# Reading a nanobody's interface with an OmpA-like domain

The starting design is a 113-residue nanobody, modelled against a bacterial OmpA-like domain-containing protein. Its CDR1 and CDR2 loops lie along a target helix, while CDR3 reaches across to neighbouring strands and loops.

Target sequence, possibly one domain of the protein: MGGSSAPMGTMAAAHPTGPTGIRMASKPPTANLNVVFRSGSADLTPQAITVLNHLGEALTSNQLSSYHFKIVGHTDTTGNAATNLTLSEQRAEAVKNYLATKFNVPAAKLQATGAGESDLLVPTPPNTPELRNRRVEIVNLGQ

Starting nanobody: QVQLVESGGGLVQPGRSLRLSCAASGYTISNKVMAWYRQAPGKQRELVASILSDGDALYADSVKGRFTISRDNGKNTVYLQMNSLKPEDTAVYYCNVILSIYWGQGTQVTVSS

A model of the two together, with the target as the first chain:
């Protein structure tokens, strides 16, 4: 899996004219945001908090309030797979707790899970530090 | 009905600049977290930049230092100033409320010699 730091779904264009502009159904958008973590840590960095504040304000808006979201934690390939699975789960839970506590996003709307090192954004050999893989991915699951 | 209309795209040489506009109708953007996304052919749509209701901005690492998101609430419009354009910036650019599932037509940006 390659890609940018924030891959999102594809959408067919709607005509720009008129107040009823055609809105086309598309795959729910994902925001593969760089919620950066130090190696071996699930502590939220200041940069992570900046990202999460944008997400938290959005999640409490009227336009998104009816949706459910999946929070998927990831690691790079340093360390062992079992430790990385646990770490990725802790990262996802840290993000969920921040959103629920700081922005009062109902916990029932947030599903936290970890993928460990099994779903790399940037392919790397084993035991390779890679900041872009130490991330949390946010997926809009729809209503 | 909410409508977001992106404009300002075009064909430019590497190193040049473009300014994208996103005009909203059917609702007020002043209290929304607005964002620019882009989608290159064969790629997933990605977040490029977002701006809080108070003006604080967040950028994807690939555009930080080169792109600037801004808003003019009086014109109900969001902007993306894109400087030092590179071929990898080639994409259709979309404006939206962050994480929304409703999308406009977008505006094509092509950076090519």
């Amino acid at each position: 899996m390659g890609g940018s730091s924030a891959p999102m779904g594809t959408m067919a264009a709607a005509h720009p004219t008129g107040p009823t502009g055609i809105r086309m159904a598309s795959k729910p958008p994902t925001a593969n945001l760089n919620v950066v973590f130090r190696s071996g840590s699930a502590d939220l960095t200041p940069q992570a908090i900046t990202v999460l504040n944008h997400l938290g304000e959005a999640l409490t808006s009227n336009q998104l309030s009816s949706y459910h979201f999946k929070i998927v934690g990831h690691t790079d390939t340093t360390g062992n797979a079992a430790t990385n699975l646990t770490l990725s789960e802790q990262r996802a839970e840290a993000v969920k707790n921040y959103l629920a506590t700081k922005f009062n996003v109902p916990a029932a709307k947030l599903q936290a899970t970890g993928a460990g090192e099994s779903d790399l954004l940037v392919p790397t050999p084993p035991n390779t530090p890679e900041l872009r893989n130490r991330r949390v991915e946010i997926v809009n699951l729809g209503q | 009905q909410v409508q977001l209309v992106e404009s300002g795209g075009g064909l430019v040489q590497p190193g040049r600049s473009l300014r994208l506009s996103c005009a909203a109708s059917g609702y007020t953007i002043s209290n929304k977290v607005m964002a620019w996304y882009r989608q290159a052919p064969g790629k997933q749509r990605e977040l490029v930049a977002s701006i809080l209701s108070d003006g604080d901005a967040l950028y994807a690492d690939s555009v930080k230092g080169r792109f600037t998101i801004s808003r003019d609430n009086g014109k109900n419009t969001v902007y993306l100033q894109m400087n030092s354009l590179k071929p990898e910036d080639t994409a259709v650019y979309y404006c939206n409320v962050i994480l929304s599932i409703y999308w406009g037509q977008g505006t094509q940006v092509t950076v090519s010699s």

Numbering runs sequentially along each chain, with no antibody scheme. The binder's Val33, Ser50, Leu52 and Leu58 cover the target helix between Val51 and Ala58. In CDR3, Leu99 rests against the target's Leu55 and Phe69, and Ile101 meets its Pro29, Tyr67 and Asn140.

Every structure and outcome here is computed, with effects drawn from comparing modelled interfaces, and nothing is measured. Each round makes one or two swaps in the binder and is compared with the baseline, the best design up to that point.

## CDR2 and CDR3

Round 1: what happens on swapping serine 53 to threonine in CDR2?

Prediction: affinity is about the same. Ser53 only grazes the target's Glu57, whereas threonine hydrogen bonds to it through both backbone and side chain as the pose shifts. New hydrogen bonds need not bring a net gain, and serine stays.

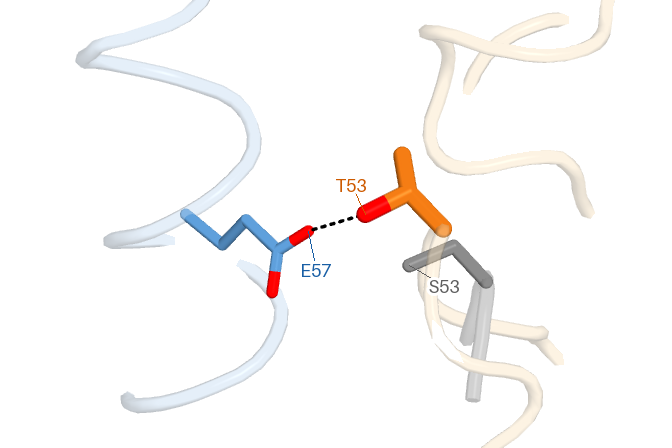
Serine 53 to threonine beside the target's Glu57, with the old side chain gray, the new one orange and target residues blue. Dashes in these pictures mark polar contacts in a single prediction; a bond that most other predictions lack is treated as absent in the text.

Round 2: what about serine 100 to lysine in CDR3?

Prediction: affinity holds level. Ser100 brushes the target's Pro29 and Leu64, while the longer lysine reaches Gln63 for a hydrogen bond in a shifted pose. That bond may only repay the cost of pinning down a flexible side chain. The baseline is unchanged.

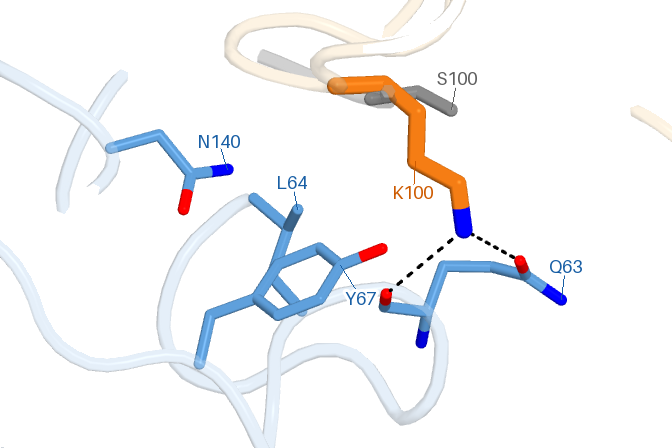
Serine 100 to lysine, with the target's Gln63, Leu64, Tyr67 and Asn140.

Round 3: how does alanine 57 to glycine in CDR2 fare alongside tyrosine 102 to phenylalanine in CDR3?

Prediction: affinity is essentially unchanged. Either residue at 57 just skims the target's His54. Tyr102 lightly touches the target's Met11, Arg23 and Tyr67, and phenylalanine keeps only the last as the pose moves. These contacts seem too faint to matter much, and neither swap is kept.

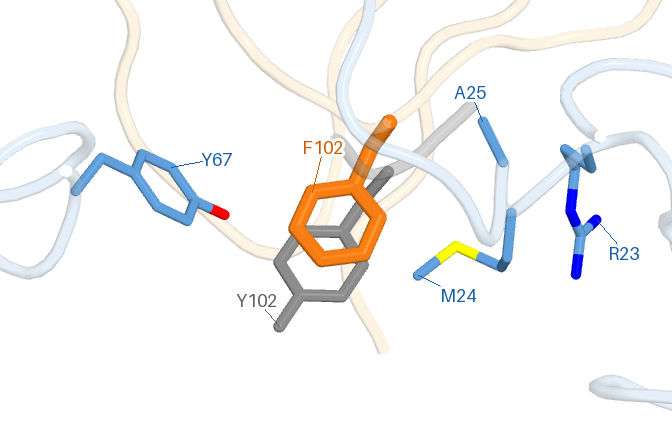
Tyrosine 102 to phenylalanine, with the target's Arg23, Met24, Ala25 and Tyr67.

Round 4: what follows from aspartate 56 to histidine in CDR2?

Prediction: affinity is lower. Asp56 has only a glancing contact with the target's His54, yet the variant cannot be placed reliably. Aspartate might help shape the loop or supply a useful charge, but the contacts don't explain the drop. It stays.

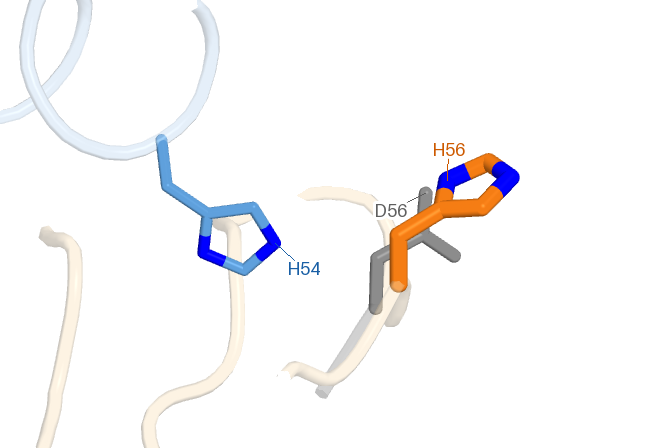
Aspartate 56 to histidine near the target's His54.

Round 5: what if CDR3 takes both leucine 99 to tryptophan and serine 100 to leucine?

Prediction: the pair lowers affinity. Leu99 normally nestles against the target's Leu55 and Phe69, with its backbone hydrogen bonded to Asn140, and Ser100 hardly makes contact. The variant has no dependable pose. Two larger neighbours may crowd the site, though neither can be blamed alone. Both are discarded.

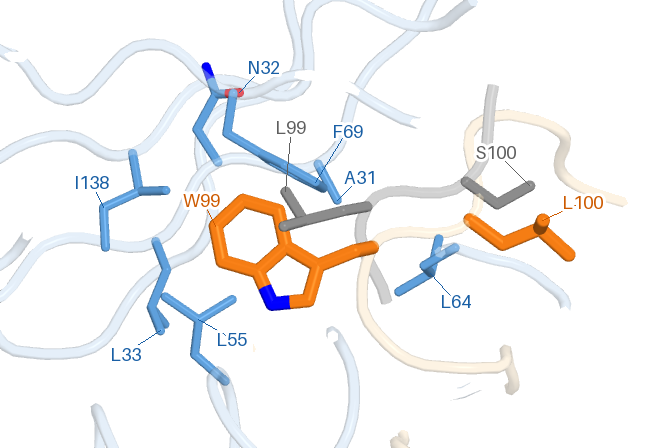
Leucine 99 to tryptophan and serine 100 to leucine, with target residues including Leu55, Leu64, Phe69 and Ile138.

Round 6: what does leucine 58 to lysine do in CDR2?

Prediction: affinity falls. Leu58 covers the target's Val51 and His54, and with lysine the placement becomes uncertain. A charged side chain is probably a poor cover for valine's nonpolar surface, so leucine remains.

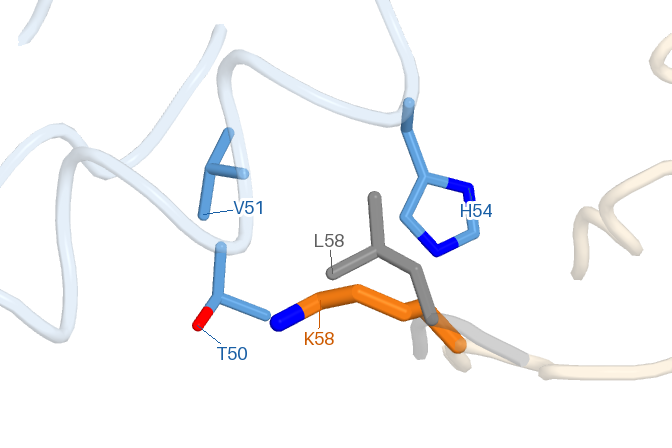
Leucine 58 to lysine, with the target's Thr50, Val51 and His54.

Round 7: how about serine 100 to alanine in CDR3?

Prediction: affinity is higher. Serine's light touch on the target's Pro29 and Leu64 becomes an equally light one on Pro29 and Asn140. The pose shifts, and the binder's Leu99 leaves the target's Leu55. These contacts offer no clear reason for the gain, though a small nonpolar residue may let the loop settle better. Ala100 joins the baseline.

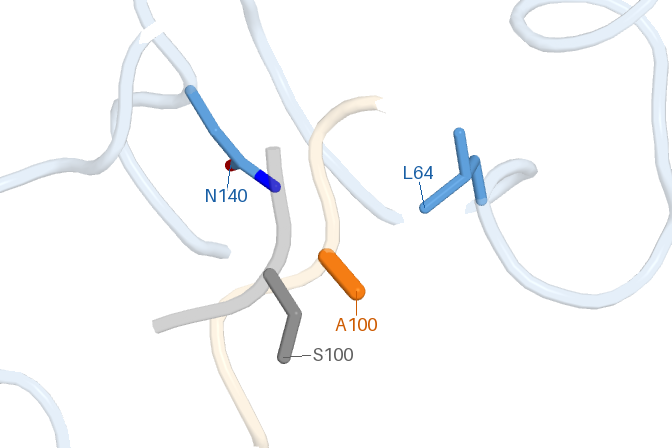
Serine 100 to alanine, with the target's Leu64 and Asn140.

## CDR3 at the target's strands and loops

Round 8: what comes of isoleucine 98 to leucine together with isoleucine 101 to tryptophan?

Prediction: affinity rises. Position 98 keeps the target's Ala58 but gives up Leu33. Trp101 retains isoleucine's partners, Pro29, Tyr67 and Asn140, and spreads onto Met24, Ala25, Lys27, Pro28 and Gly142. It also hydrogen bonds to Asn140 and pairs backbones with Ala25.

In the shifted pose, the binder's Trp103 forms a backbone bond with the target's Arg23, its Leu99 trades Leu59 for Thr30, and its Leu47 leaves Leu33. Tryptophan's broad ring looks well suited to this proline-rich surface, but this round cannot divide the credit. Both swaps are carried forward.

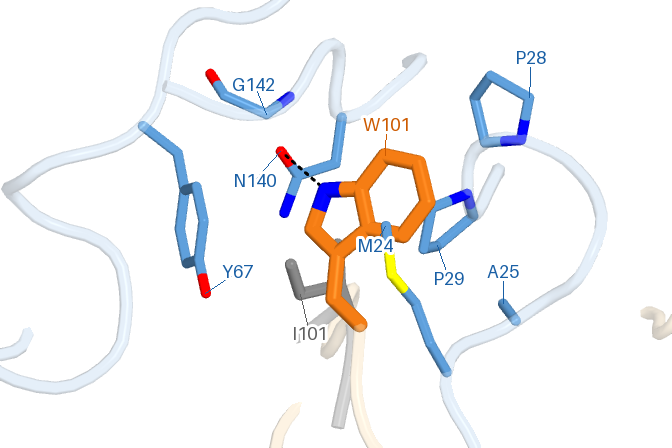
Isoleucine 101 to tryptophan, with the target's Met24, Ala25, Pro28, Pro29, Tyr67, Asn140 and Gly142.

Round 9: where does leucine 99 to glutamine lead?

Prediction: affinity is far lower. In the baseline, Leu99 sits against the target's Thr30, Phe69 and Ile138 and keeps its backbone bond to Asn140. With glutamine, no trustworthy pose emerges. A polar amide is likely ill suited to this largely hydrophobic pocket. Leucine stays.

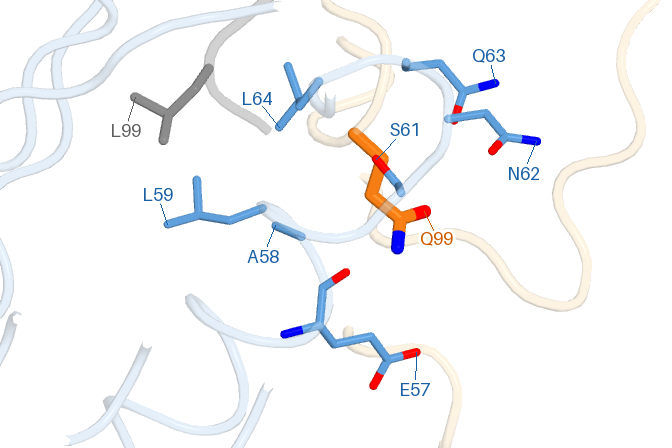
Leucine 99 to glutamine, laid onto the earlier design's pose, with target residues including Glu57, Ala58, Gln63 and Leu64.

## The helix face and the neighbouring CDR3 site

Round 10: what happens with valine 33 to lysine in CDR1?

Prediction: affinity drops sharply. Val33 fits against the target's Glu57 and Ala58, and the lysine variant finds no convincing placement. Lysine could in principle pair with the glutamate, but this spot seems to need something compact. The swap is dropped.

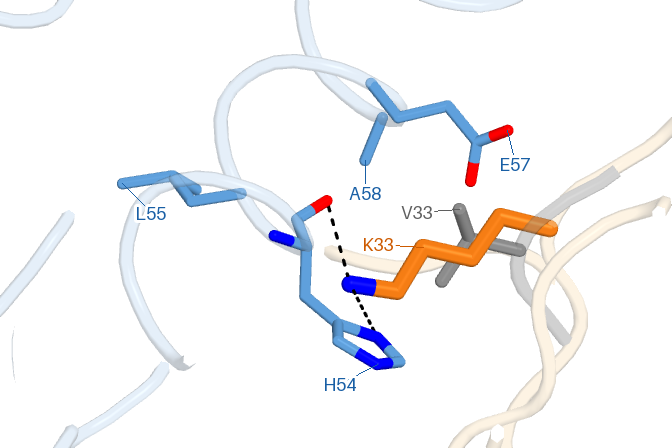
Valine 33 to lysine, with the target's His54, Leu55, Glu57 and Ala58.

Round 11: what about valine 97 to tyrosine plus leucine 99 to tyrosine in CDR3?

Prediction: affinity is lower. Tyr97 adds the target's Leu64 to valine's contact with Gln63. Tyr99 keeps Phe69, Ile138 and the Asn140 bond, exchanges Thr30 for Ala31 and Leu55, and hydrogen bonds to Ala31's backbone. Meanwhile the binder's Trp101 loses Ala25 and Lys27, and its Gln105 loses Gly21. Fitting both rings may cost more nearby than it gains locally. Neither is kept.

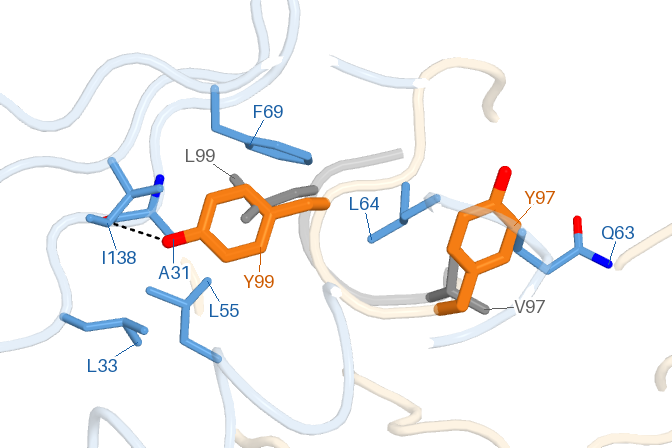
Valine 97 to tyrosine and leucine 99 to tyrosine, with target residues including Ala31, Gln63, Leu64, Phe69 and Ile138.

Round 12: how does leucine 52 to asparagine in CDR2 fare?

Prediction: affinity is far higher. Leucine lies against the target's His54 and Glu57, while asparagine keeps His54 and hydrogen bonds to Glu57. An amide is plausibly a better neighbour for a carboxylate than a hydrocarbon is. The binder's Val33 also gains His54 and its framework Tyr37 bonds to the backbone of the target's Thr30, although Gln105 leaves Gly21. Asn52 enters the baseline.

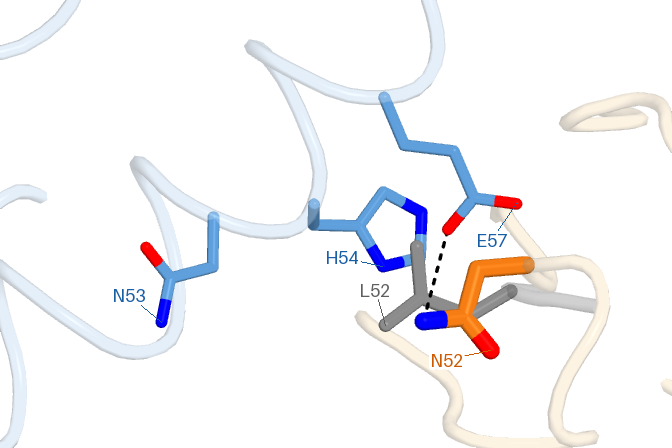
Leucine 52 to asparagine, with the target's Asn53, His54 and Glu57.

Round 13: what does leucine 99 to asparagine do in CDR3?

Prediction: there is a large fall in affinity. The backbone bond to the target's Asn140 survives, but leucine's contacts with Thr30, Ala31, Phe69 and Ile138 vanish. As the pose shifts, the binder's Tyr37 loses its Thr30 bond, and Trp101 loses Ala25 and its own Asn140 bond. New contacts from Leu98 to the target's Leu55 and from Trp101 to Leu141 do not compensate. As with glutamine, the pocket seems to disfavor an amide, and leucine is retained.

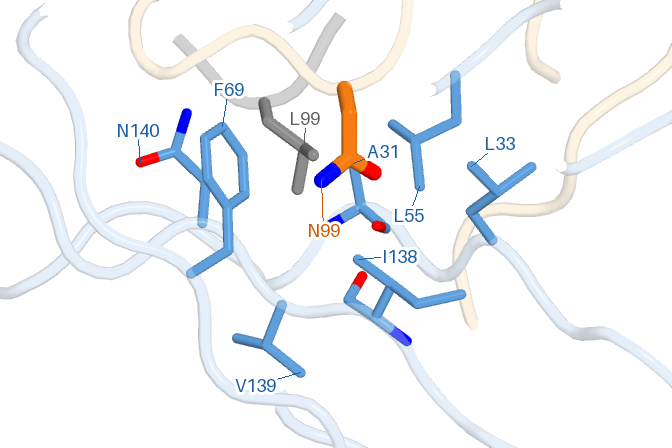
Leucine 99 to asparagine, with target residues including Ala31, Phe69, Ile138 and Asn140.

Round 14: what follows from tryptophan 101 to isoleucine, the starting residue?

Prediction: affinity is much lower. Isoleucine reaches only the target's Pro29, Tyr67 and Asn140, giving up tryptophan's wider footprint and hydrogen bonds. The pose moves, the binder's Leu99 loses Thr30 and Ala31, and Tyr37 loses its bond. This isolates position 101 and suggests that tryptophan supplied much of round 8's gain. Trp101 stays.

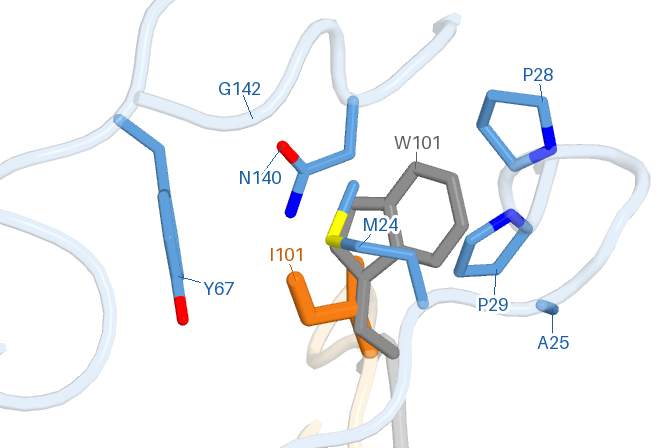
Tryptophan 101 to isoleucine, with the target's Met24, Ala25, Pro28, Pro29, Tyr67, Asn140 and Gly142.

Round 15: what if CDR1 takes valine 33 to phenylalanine?

Prediction: affinity falls steeply. Phenylalanine keeps valine's contacts with the target's His54, Glu57 and Ala58 and adds a backbone hydrogen bond to Gln63, while the binder's Leu99 gains Leu64. However, Asn52 loses the target's His54, Ser53 loses its backbone bond to Glu57, and Tyr37 loses its bond to Thr30. Like lysine, the ring is probably too large here. Valine remains.

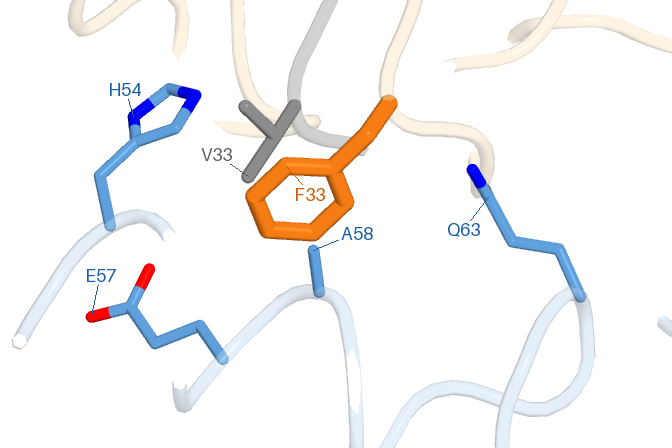
Valine 33 to phenylalanine, with the target's His54, Glu57, Ala58 and Gln63.

## The CDR1 rim and the CDR3 pocket

Round 16: how about tyrosine 27 to threonine in CDR1?

Prediction: affinity hardly moves. Tyr27 only skims the target's Gln63 in this baseline, and threonine makes no lasting contact. The ring appears to contribute little, and the baseline stands.

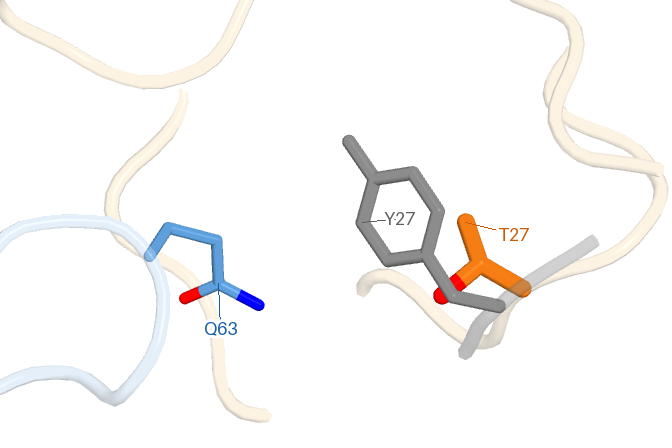
Tyrosine 27 to threonine near the target's Gln63.

Round 17: what comes of leucine 99 to phenylalanine in CDR3?

Prediction: affinity is far lower. Phenylalanine keeps the target's Ala31, Phe69, Ile138 and the Asn140 bond, and adds Leu55, Leu59 and Leu64. But it leaves Thr30, the pose shifts, and the binder's Tyr37 loses its bond to that residue. Hydrophobicity alone is not enough, and the pocket seems to favor leucine's size and shape too. The swap is set aside.

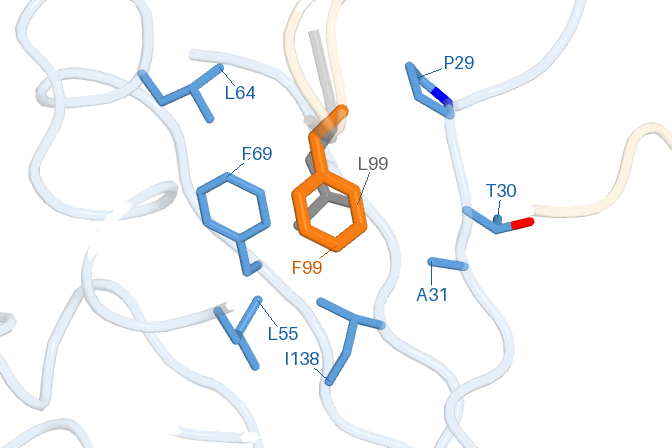
Leucine 99 to phenylalanine, with target residues including Thr30, Ala31, Leu55, Leu64, Phe69 and Ile138.

Round 18: what happens with tyrosine 27 to proline in CDR1?

Prediction: affinity is about level. Tyrosine's faint contact with the target's Gln63 disappears, and proline forms no steady replacement. As with threonine, little seems to depend on this side chain. The baseline keeps tyrosine.

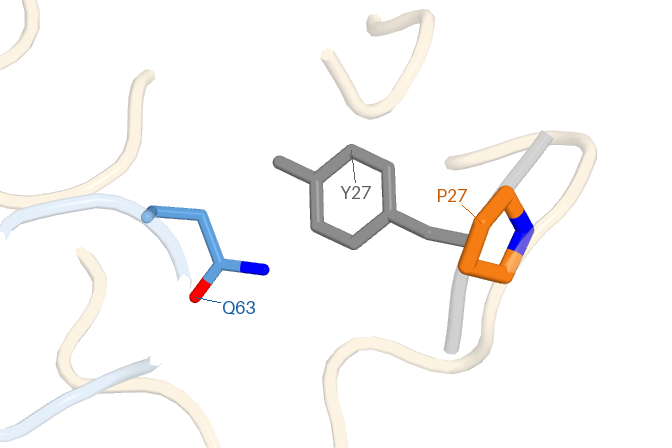
Tyrosine 27 to proline near the target's Gln63.

## What this target wants

The best design is the one from round 12, carrying leucine 52 to asparagine, isoleucine 98 to leucine, serine 100 to alanine and isoleucine 101 to tryptophan. Its interface is modelled with confidence, and its predicted affinity is far higher than the starting design's.

Final nanobody: QVQLVESGGGLVQPGRSLRLSCAASGYTISNKVMAWYRQAPGKQRELVASINSDGDALYADSVKGRFTISRDNGKNTVYLQMNSLKPEDTAVYYCNVLLAWYWGQGTQVTVSS

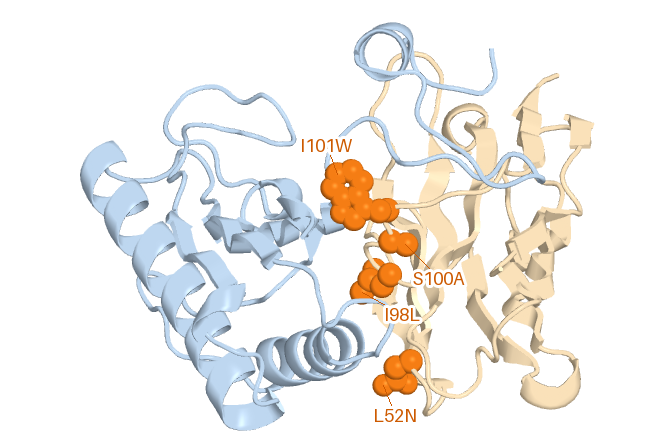
The whole final complex, with the target pale blue, the binder pale orange and side chains that differ from the start as orange spheres.

In CDR3, the predictions favor tryptophan at 101, spanning the target's Met24-to-Pro29 stretch, Tyr67 and Asn140. They favor leucine at 99 against Phe69 and Ile138, with a small alanine between the two. Leu98 arrives with the tryptophan, so its own value is unknown.

Along the target helix, they favor a compact valine at binder position 33, a hydrophobic leucine at 58 over Val51, and asparagine at 52 to hydrogen bond with Glu57. Binder position 27 tolerates very different side chains.

The changes to avoid, by these predictions, are amides or aromatic rings at 99, long or bulky residues at 33, lysine at 58, histidine in place of Asp56, and a return to isoleucine at 101. Extra contacts at one position are a poor guide when they disturb the fit of the residues around it.